The target is a bacterial BrnT family toxin: MFLAWTWDNEKNRTNKCDHGLSFESAQYVFRDLLAVSRPDPYPHEERWQTIGMIGNMTIFVVHTWPDPDPDTGEETGRIISAREATPYERRAYEEGTL

The starting antibody Fv, with its heavy (H:) and light (L:) chains each numbered sequentially: VH: QVQLQESGPGLVAPSQSLSITCTVSGFSLTNAHINWVRQPPGKGLEWLGMISFDDKTYYNSALKSRLSISKDNSKSQVFLKMNSLHTDDTARYYCARIRNAALGYWGQGTTVTVSS VL: DIVLTQSPASLSASVGETVTITCRASGNVDDDLAWYQQKQGKSPQLLVYYASKLADGVPSRFSGSGSGTQYSLKINSLQPDDFGSYYCQHRDEEVTFGGGTKLEIK

Computed backbone of the complex, before any changes:
Amino acid sequence: MFLAWTWDNEKNRTNKCDHGLSFESAQYVFRDLLAVSRPDPYPHEERWQTIGMIGNMTIFVVHTWPDPDPDTGEETGRIISAREATPYERRAYEEGTL
Amino acid sequence: QVQLQESGPGLVAPSQSLSITCTVSGFSLTNAHINWVRQPPGKGLEWLGMISFDDKTYYNSALKSRLSISKDNSKSQVFLKMNSLHTDDTARYYCARIRNAALGYWGQGTTVTVSS
Amino acid sequence: DIVLTQSPASLSASVGETVTITCRASGNVDDDLAWYQQKQGKSPQLLVYYASKLADGVPSRFSGSGSGTQYSLKINSLQPDDFGSYYCQHRDEEVTFGGGTKLEIK
Repeated sequence: MFLAWTWDNEKNRTNKCDHGLSFESAQYVFRDLLAVSRPDPYPHEERWQTIGMIGNMTIFVVHTWPDPDPDTGEETGRIISAREATPYERRAYEEGTL
Repeated sequence: QVQLQESGPGLVAPSQSLSITCTVSGFSLTNAHINWVRQPPGKGLEWLGMISFDDKTYYNSALKSRLSISKDNSKSQVFLKMNSLHTDDTARYYCARIRNAALGYWGQGTTVTVSS
Repeated sequence: DIVLTQSPASLSASVGETVTITCRASGNVDDDLAWYQQKQGKSPQLLVYYASKLADGVPSRFSGSGSGTQYSLKINSLQPDDFGSYYCQHRDEEVTFGGGTKLEIK
């Protein structure tokens, strides 16, 4: 199943400015075997937090859960924000814990 | 006191299935990623797959059609099954836990010989 | 996807010498590279992670270095217990090991 990511272009631009991290780069976190995901508390849309690694950087990404297109089966999700993981989050990722 | 220990059948006939159990202690499987790695005699290491703390499974794409990984958190056990064995599947089989985003804890391994 | 090529495939060295083993990646791995030691008859043990960080309990005579596609493991003041095989490893969607380097002590 092909997984595709979308985003709001203005959000991507401000995220690059604020965190030095583009969504073009952040989407590759989802190829990381060790990536972990948990529900985000945002009440108005089902969102998830994923912690994983791109290159040698551990990042924290807020995103929607990918939905399959009923005609093609392509799964599409939306990236909302991305930042470098905190030292606590990085340690949890490195140890395989939550 | 993190420990992993593999147990398997030793000798298995070709075309049969292999089942290996990894029993862990000193940590909970709900907080660990467990990998399977094998090593044919005199050869290098080959990754087989992983089961994540939240039960997602990932497999070596070359072997995926023959592999199944599962676990029982309450028994502290992870299971590897491989179908349709060939003599080339003769190897020492290891389970290993992620630490420092690498394979930081290893079991002693168990040798499986596939022979008629 | 990423292929790791280790060299040399084997080498012999005397106690007290310094040796260097290399691992070349087919693409940039951004320091996401680990080294393992496997003493004869034993399980592999993690030596180095993130290209240059020593795992707990590993003597400081071991060091990892490199960037991009080229990485090295250096062993200073070689000890008798250092013989065995050494493997580099990268991880993305799958885990990939190098082919290994066998170190024999003269």

All structures and effects on binding described here come from computational prediction, not laboratory measurement.

## Trial 1

Problem: Is H:Ile98→Val/H:Arg99→Pro/L:Asp30→Tyr likely to strengthen binding over the starting design, our first reference?

Solution: No, it is predicted to weaken it. The swaps shorten a hydrophobic side chain and stiffen the backbone in CDR-H3, and remove a charge from both that loop and CDR-L1. Neither design is placed reliably on the target, so contacts cannot explain the loss.

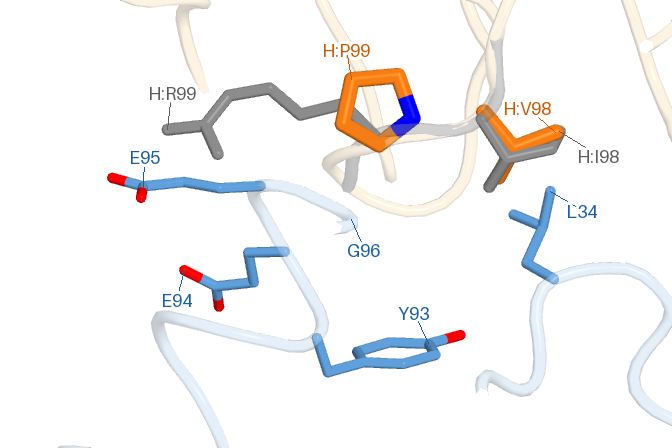
H:Ile98→Val/H:Arg99→Pro near target Leu34, Glu94 and Glu95, with the old binder overlaid on the new pose (old side chains gray, new ones orange, target residues blue). Dashes in these pictures mark polar contacts in a single prediction; the description keeps to bonds found in a majority of the models.

## Trial 2

Problem: Would ordering L:Arg91→Pro give you a better binder than the reference?

Solution: No, the prediction is a worse binder. Proline removes a positive charge from CDR-L3 and restricts its backbone, but with the binding geometry uncertain, either change could be responsible.

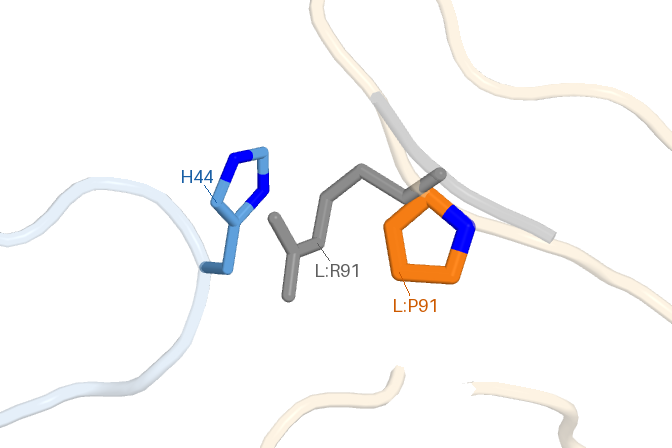
L:Arg91→Pro near target His44, with the old binder overlaid on the new pose.

## Trial 3

Problem: What happens to binding in the H:Asn31→Tyr/H:Ile98→Val/L:Asp32→Asn variant?

Solution: It is expected to go down. CDR-H1 gains an aromatic ring, CDR-H3 loses a little bulk and CDR-L1 loses a charge. No dependable pose emerges, and the three effects cannot be separated.

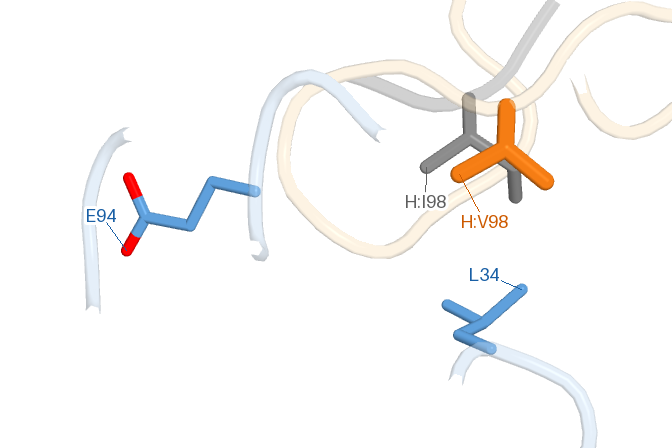
H:Ile98→Val with target Leu34 and Glu94.

## Trial 4

Problem: Does H:Arg99→Tyr leave binding unchanged?

Solution: No, predicted binding falls. A flexible, positive side chain in CDR-H3 becomes a neutral ring. The ring may suit this position poorly, though there are no trustworthy contacts to show why.

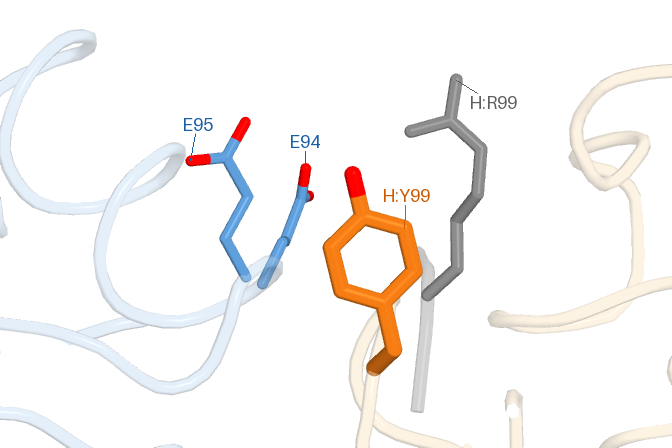
H:Arg99→Tyr with target Glu94 and Glu95.

## Trial 5

Problem: Does the L:Arg91→Met variant gain or lose affinity for the target?

Solution: It loses predicted affinity. Methionine keeps much of arginine's length and flexibility but lacks its charged, hydrogen-bonding tip. That suggests a greasy stem alone is a poor substitute, although the interface remains unresolved.

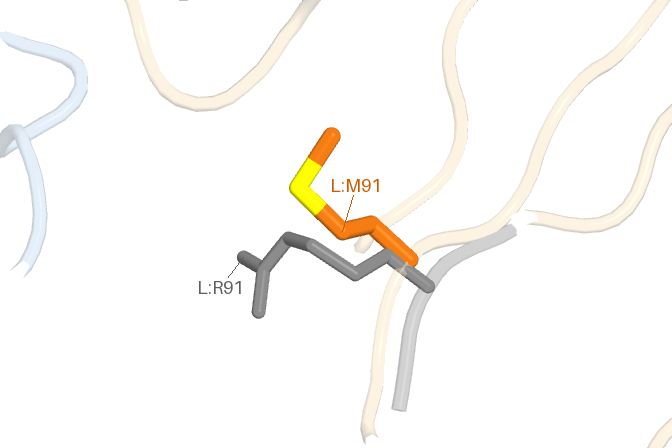
L:Arg91→Met, with the old binder overlaid on the new pose and no target residue near enough to draw.

## Trial 6

Problem: How would you characterise the impact of L:Arg91→Tyr on the bound state?

Solution: The modelled bound state is destabilised. Tyrosine offers CDR-L3 both a packing surface and a hydroxyl, yet these apparently do not make up for arginine. The pose is too uncertain to say more.

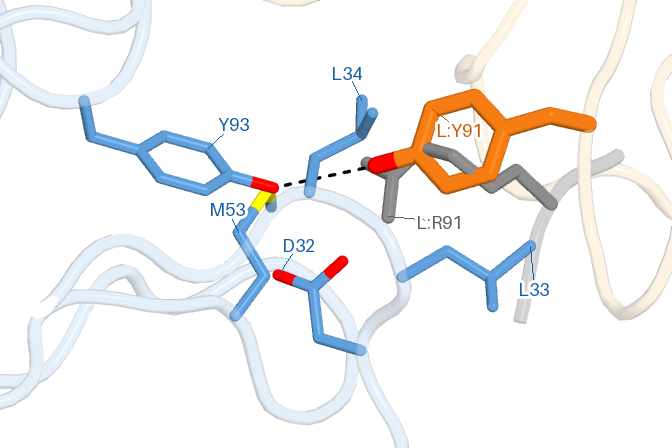
L:Arg91→Tyr with target Asp32, Leu33, Leu34 and Tyr93.

## Trial 7

Problem: Is H:Ile98→Tyr/H:Asn100→His/L:Glu94→Trp likely to strengthen binding?

Solution: No, weaker binding is predicted. All three swaps put larger, aromatic side chains into CDR-H3 or CDR-L3. Such rings can bury surface or crowd their neighbours, and without a settled pose we cannot tell what each does.

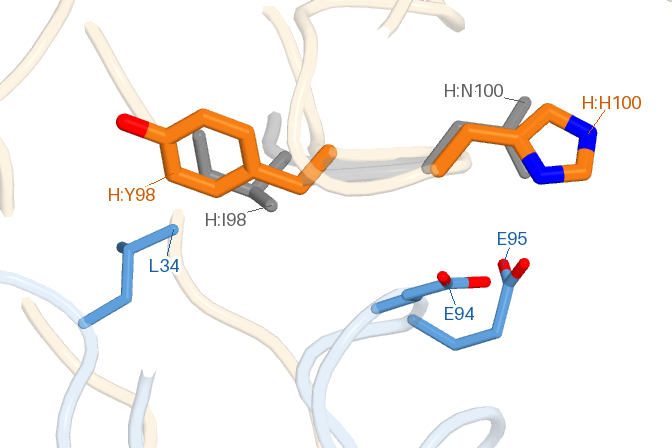
H:Ile98→Tyr/H:Asn100→His with target Leu34, Glu94 and Glu95.

## Trial 8

Problem: Would ordering H:Asn31→Asp/H:Lys56→Asp/L:Arg91→Met give you a better binder?

Solution: No, it is expected to be worse. Each swap shifts the net charge toward negative, across CDR-H1, CDR-H2 and CDR-L3. No reliable contacts are available, and since L:Arg91→Met is unfavourable alone, the aspartates need not be at fault.

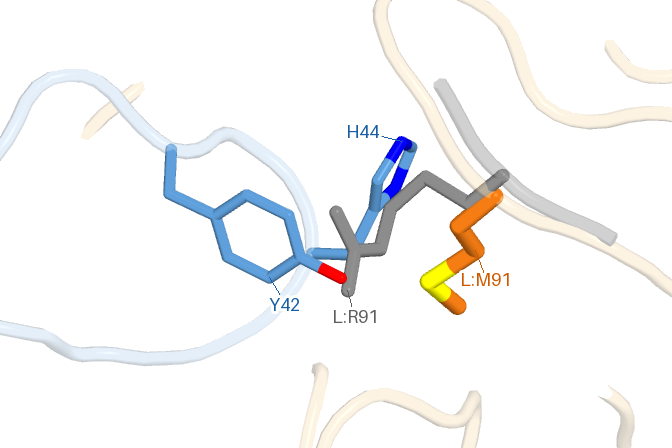
L:Arg91→Met near target Tyr42 and His44, with the old binder overlaid on the new pose.

## Trial 9

Problem: What happens to binding in the H:His33→Leu variant?

Solution: It goes down in the prediction. CDR-H1 trades a flat, polar ring for a branched hydrocarbon. Shape or hydrogen bonding may matter, but the uncertain placement leaves this open.

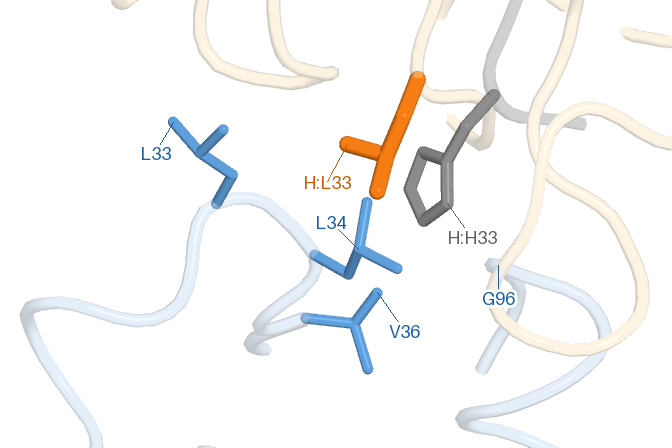
H:His33→Leu with target Leu33, Leu34, Val36 and Gly96.

## Trial 10

Problem: Does H:Asn100→Lys/L:Tyr50→Phe/L:Arg91→Phe leave binding unchanged?

Solution: No, computed binding drops, and the starting design remains the reference. CDR-H3 gains a positive charge, CDR-L2 loses a hydroxyl and CDR-L3 exchanges a charge for a ring. The result echoes the earlier L:Arg91 swaps, but there is no credible interface to explain it.

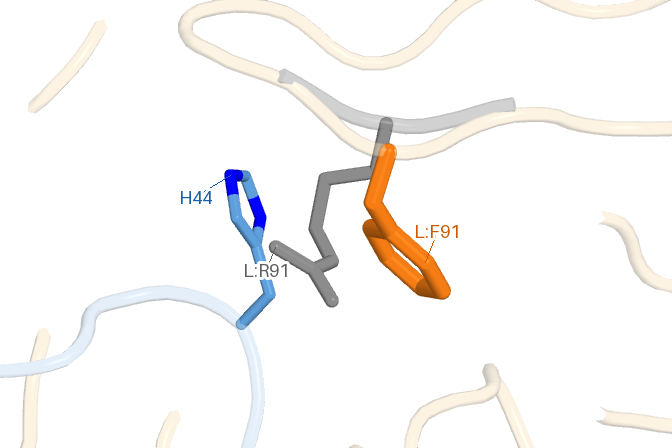
L:Arg91→Phe near target His44, with the old binder overlaid on the new pose.

## Trial 11

Problem: Does the L:Asp30→Asn variant gain or lose affinity?

Solution: It gains predicted affinity and becomes the reference. The antibody now takes a well-defined position, with L:Asn30 of CDR-L1 resting against target Gly55 in a loop. Asparagine is nearly the same size as aspartate but uncharged, so a plausible reading is that this loop accepts a neutral amide more readily than a carboxylate, which is costly to shield from water.

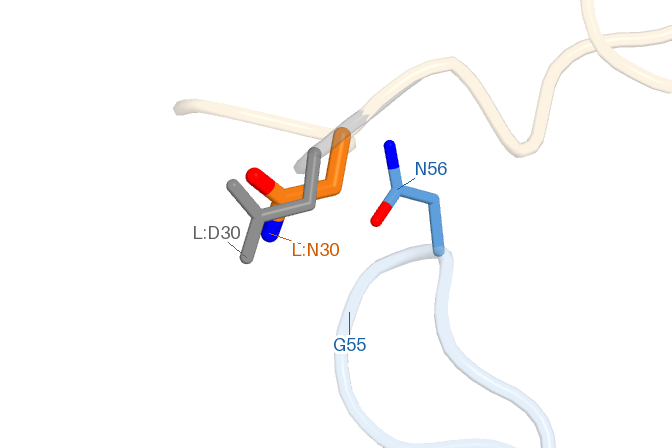
L:Asp30→Asn with target Gly55 and Asn56.

## Trial 12

Problem: How would you characterise the impact of H:Ala101→Pro on the bound state?

Solution: The modelled bound state is greatly destabilised. In the reference, H:Ala101 of CDR-H3 lies against target Glu94, a helix residue, and their backbones share a hydrogen bond. With proline, the defined pose is lost. Proline has no backbone NH to donate and constrains the loop, so it probably disrupts this pairing.

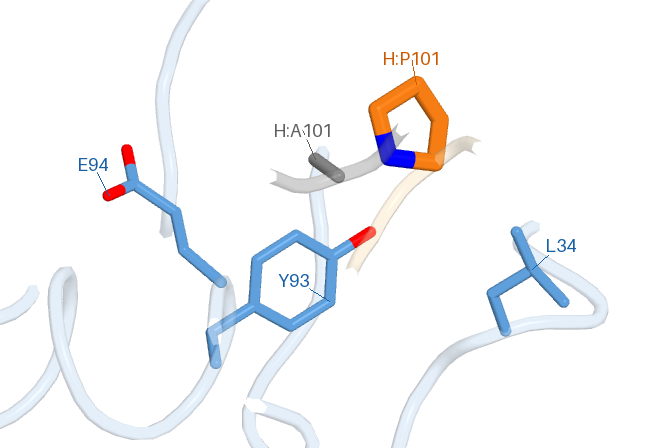
H:Ala101→Pro with target Leu34, Tyr93 and Glu94.

## Trial 13

Problem: Is H:Ala32→Ser likely to strengthen binding?

Solution: No, it is predicted to weaken it. This CDR-H1 residue only grazes target Gly96 before and after, so the contacts do not account for the loss. The added hydroxyl may be awkward to accommodate within the loop.

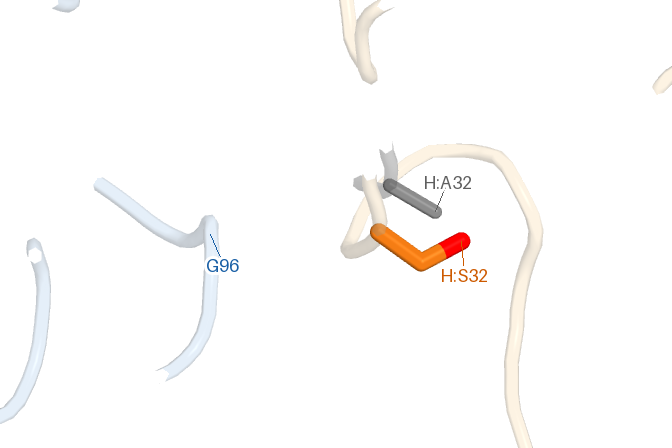
H:Ala32→Ser with target Gly96.

## Trial 14

Problem: Would ordering H:Phe53→Leu give you a better binder?

Solution: Yes, a far better one by prediction, and it becomes the reference. H:Phe53 in CDR-H2 touches target Val36 and Leu98. Leucine keeps both contacts and adds target Gly96 and Thr97. Meanwhile, H:Asn31 gains contact with target Thr97 and a hydrogen bond to the backbone of target Leu98. The smaller side chain seems to let the target's C-terminal tail settle closer while preserving hydrophobic contact with the strand at target Val36.

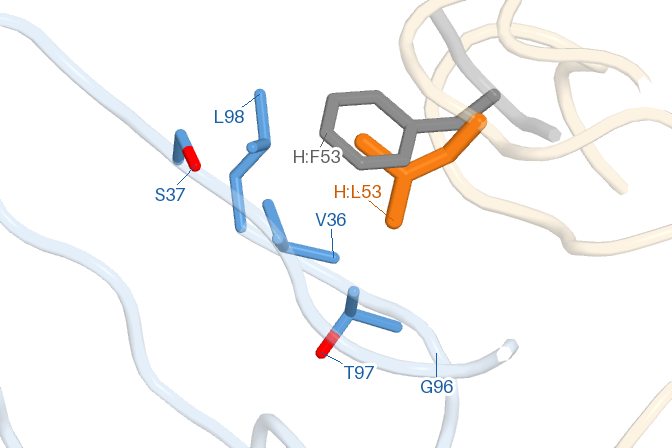
H:Phe53→Leu with target Val36, Gly96, Thr97 and Leu98.

## Trial 15

Problem: What happens to binding in the H:Arg99→Ala/L:Arg91→His/L:Glu93→Asp variant?

Solution: It is expected to stay about the same, so the reference stands. Three salt bridges disappear: H:Arg99 to target Glu95, L:Arg91 to target Asp32, and L:Glu93 to target Arg31. Also lost are the hydrogen bond from L:Arg91 to target Tyr93 and the contact of H:His33 with target Leu34.

However, L:His91 still sits against target Leu33 and Leu34, L:Asp93 makes a backbone hydrogen bond with target Arg31, and L:Val95 closes on target Leu33. These may compensate, or the bridges may contribute little, as is common for charges exposed to water.

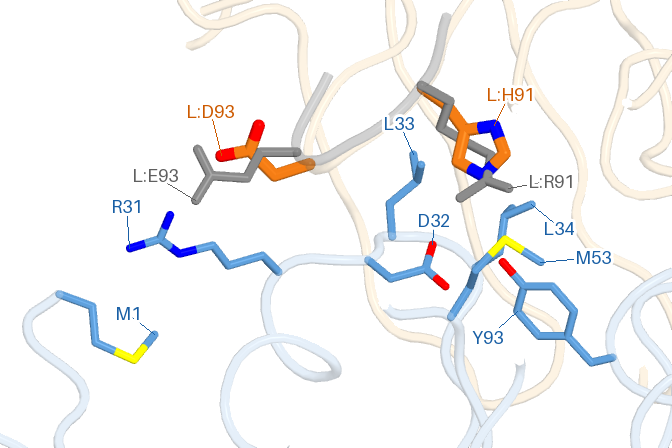
L:Arg91→His/L:Glu93→Asp with target Arg31, Asp32, Leu33, Leu34 and Tyr93.

## Trial 16

Problem: Does L:Asp32→Asn/L:Tyr50→Ile/L:Val95→Ile leave binding unchanged?

Solution: No, predicted binding rises, and all three swaps join the reference. L:Asn32 presses against target Met53 and L:Ile95 against target Leu33, where their predecessors only brushed them. L:Ile50 gives up tyrosine's contacts with target Met53 and Glu94, including a hydrogen bond to the latter, and meets target Asn56 instead. That asparagine also gains a backbone hydrogen bond with L:Asn30, plus packing and a hydrogen bond with L:Asp31.

Less charge and bulk may let CDR-L1 approach the target loop, while the larger L:Ile95 may fill a hydrophobic gap. No single swap can be credited.

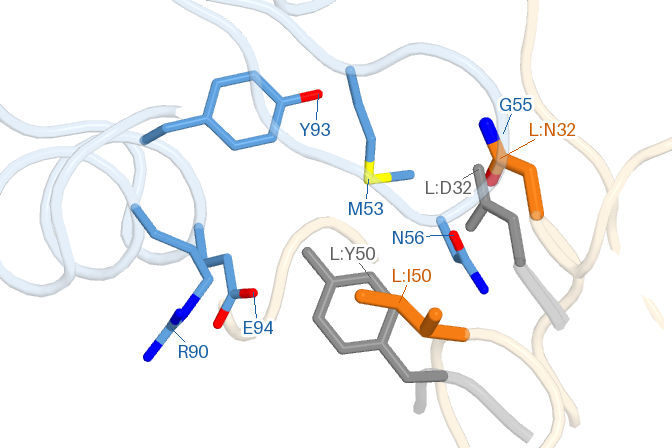
L:Asp32→Asn/L:Tyr50→Ile with target Met53, Gly55, Asn56 and Glu94.

## Trial 17

Problem: Does the H:Tyr58→Asp variant gain or lose affinity?

Solution: Neither; computed affinity is about unchanged, and the swap is not kept. Both side chains at this CDR-H2 position contact target Leu33, suggesting that the aromatic ring is not essential.

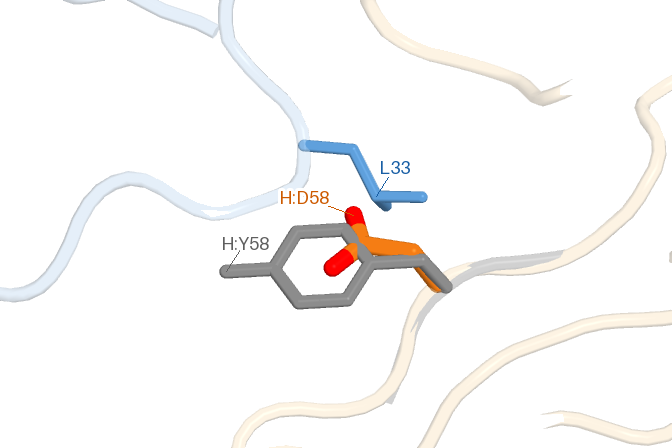
H:Tyr58→Asp with target Leu33.

## The resulting design

The best design overall carries H:Phe53→Leu/L:Asp30→Asn/L:Asp32→Asn/L:Tyr50→Ile/L:Val95→Ile. It is predicted to bind far better than the start, through a confidently modelled interface.

Its sequence: VH: QVQLQESGPGLVAPSQSLSITCTVSGFSLTNAHINWVRQPPGKGLEWLGMISLDDKTYYNSALKSRLSISKDNSKSQVFLKMNSLHTDDTARYYCARIRNAALGYWGQGTTVTVSS VL: DIVLTQSPASLSASVGETVTITCRASGNVNDNLAWYQQKQGKSPQLLVYIASKLADGVPSRFSGSGSGTQYSLKINSLQPDDFGSYYCQHRDEEITFGGGTKLEIK

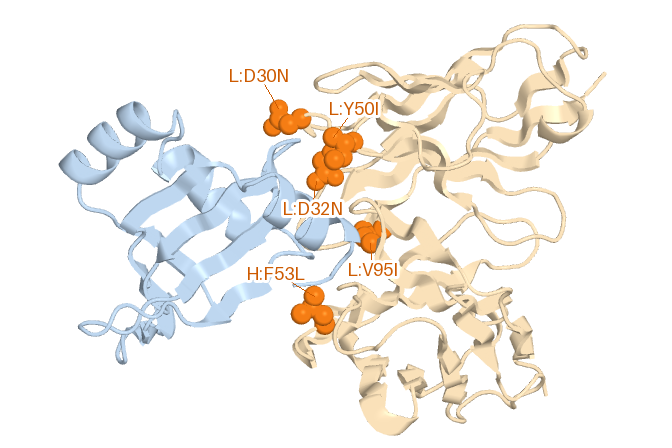
The final complex, with the target pale blue, the binder pale orange and side chains that differ from the start as orange spheres.

## What this target wants

The predictions favor a hydrophobic cradle for target Leu33 and Leu34, formed by H:His33, H:Trp47, H:Met50, H:Ile98, L:Arg91 and L:Ile95, with H:Tyr58 a more tolerant member. They strongly prefer leucine to phenylalanine at H:53, beside target Val36 and the tail.

Facing target Met53 to Asn56, they favor a neutral amide at L:30 and accept L:Asn32 and L:Ile50 as part of a beneficial combination. Backbone hydrogen bonds secure the modelled interface, notably from H:Asn100 and H:Ala101 to target Glu94, H:Ala32 to target Gly96, and L:Asp92 to target Leu33.

Above all, the predictions argue against proline at H:101. They also disfavor serine at H:32, leucine at H:33, tyrosine at H:99, and proline, methionine or tyrosine at L:91. Arginine is a sound default at H:99 and L:91, although one combined variant loses both salt bridges at little predicted cost.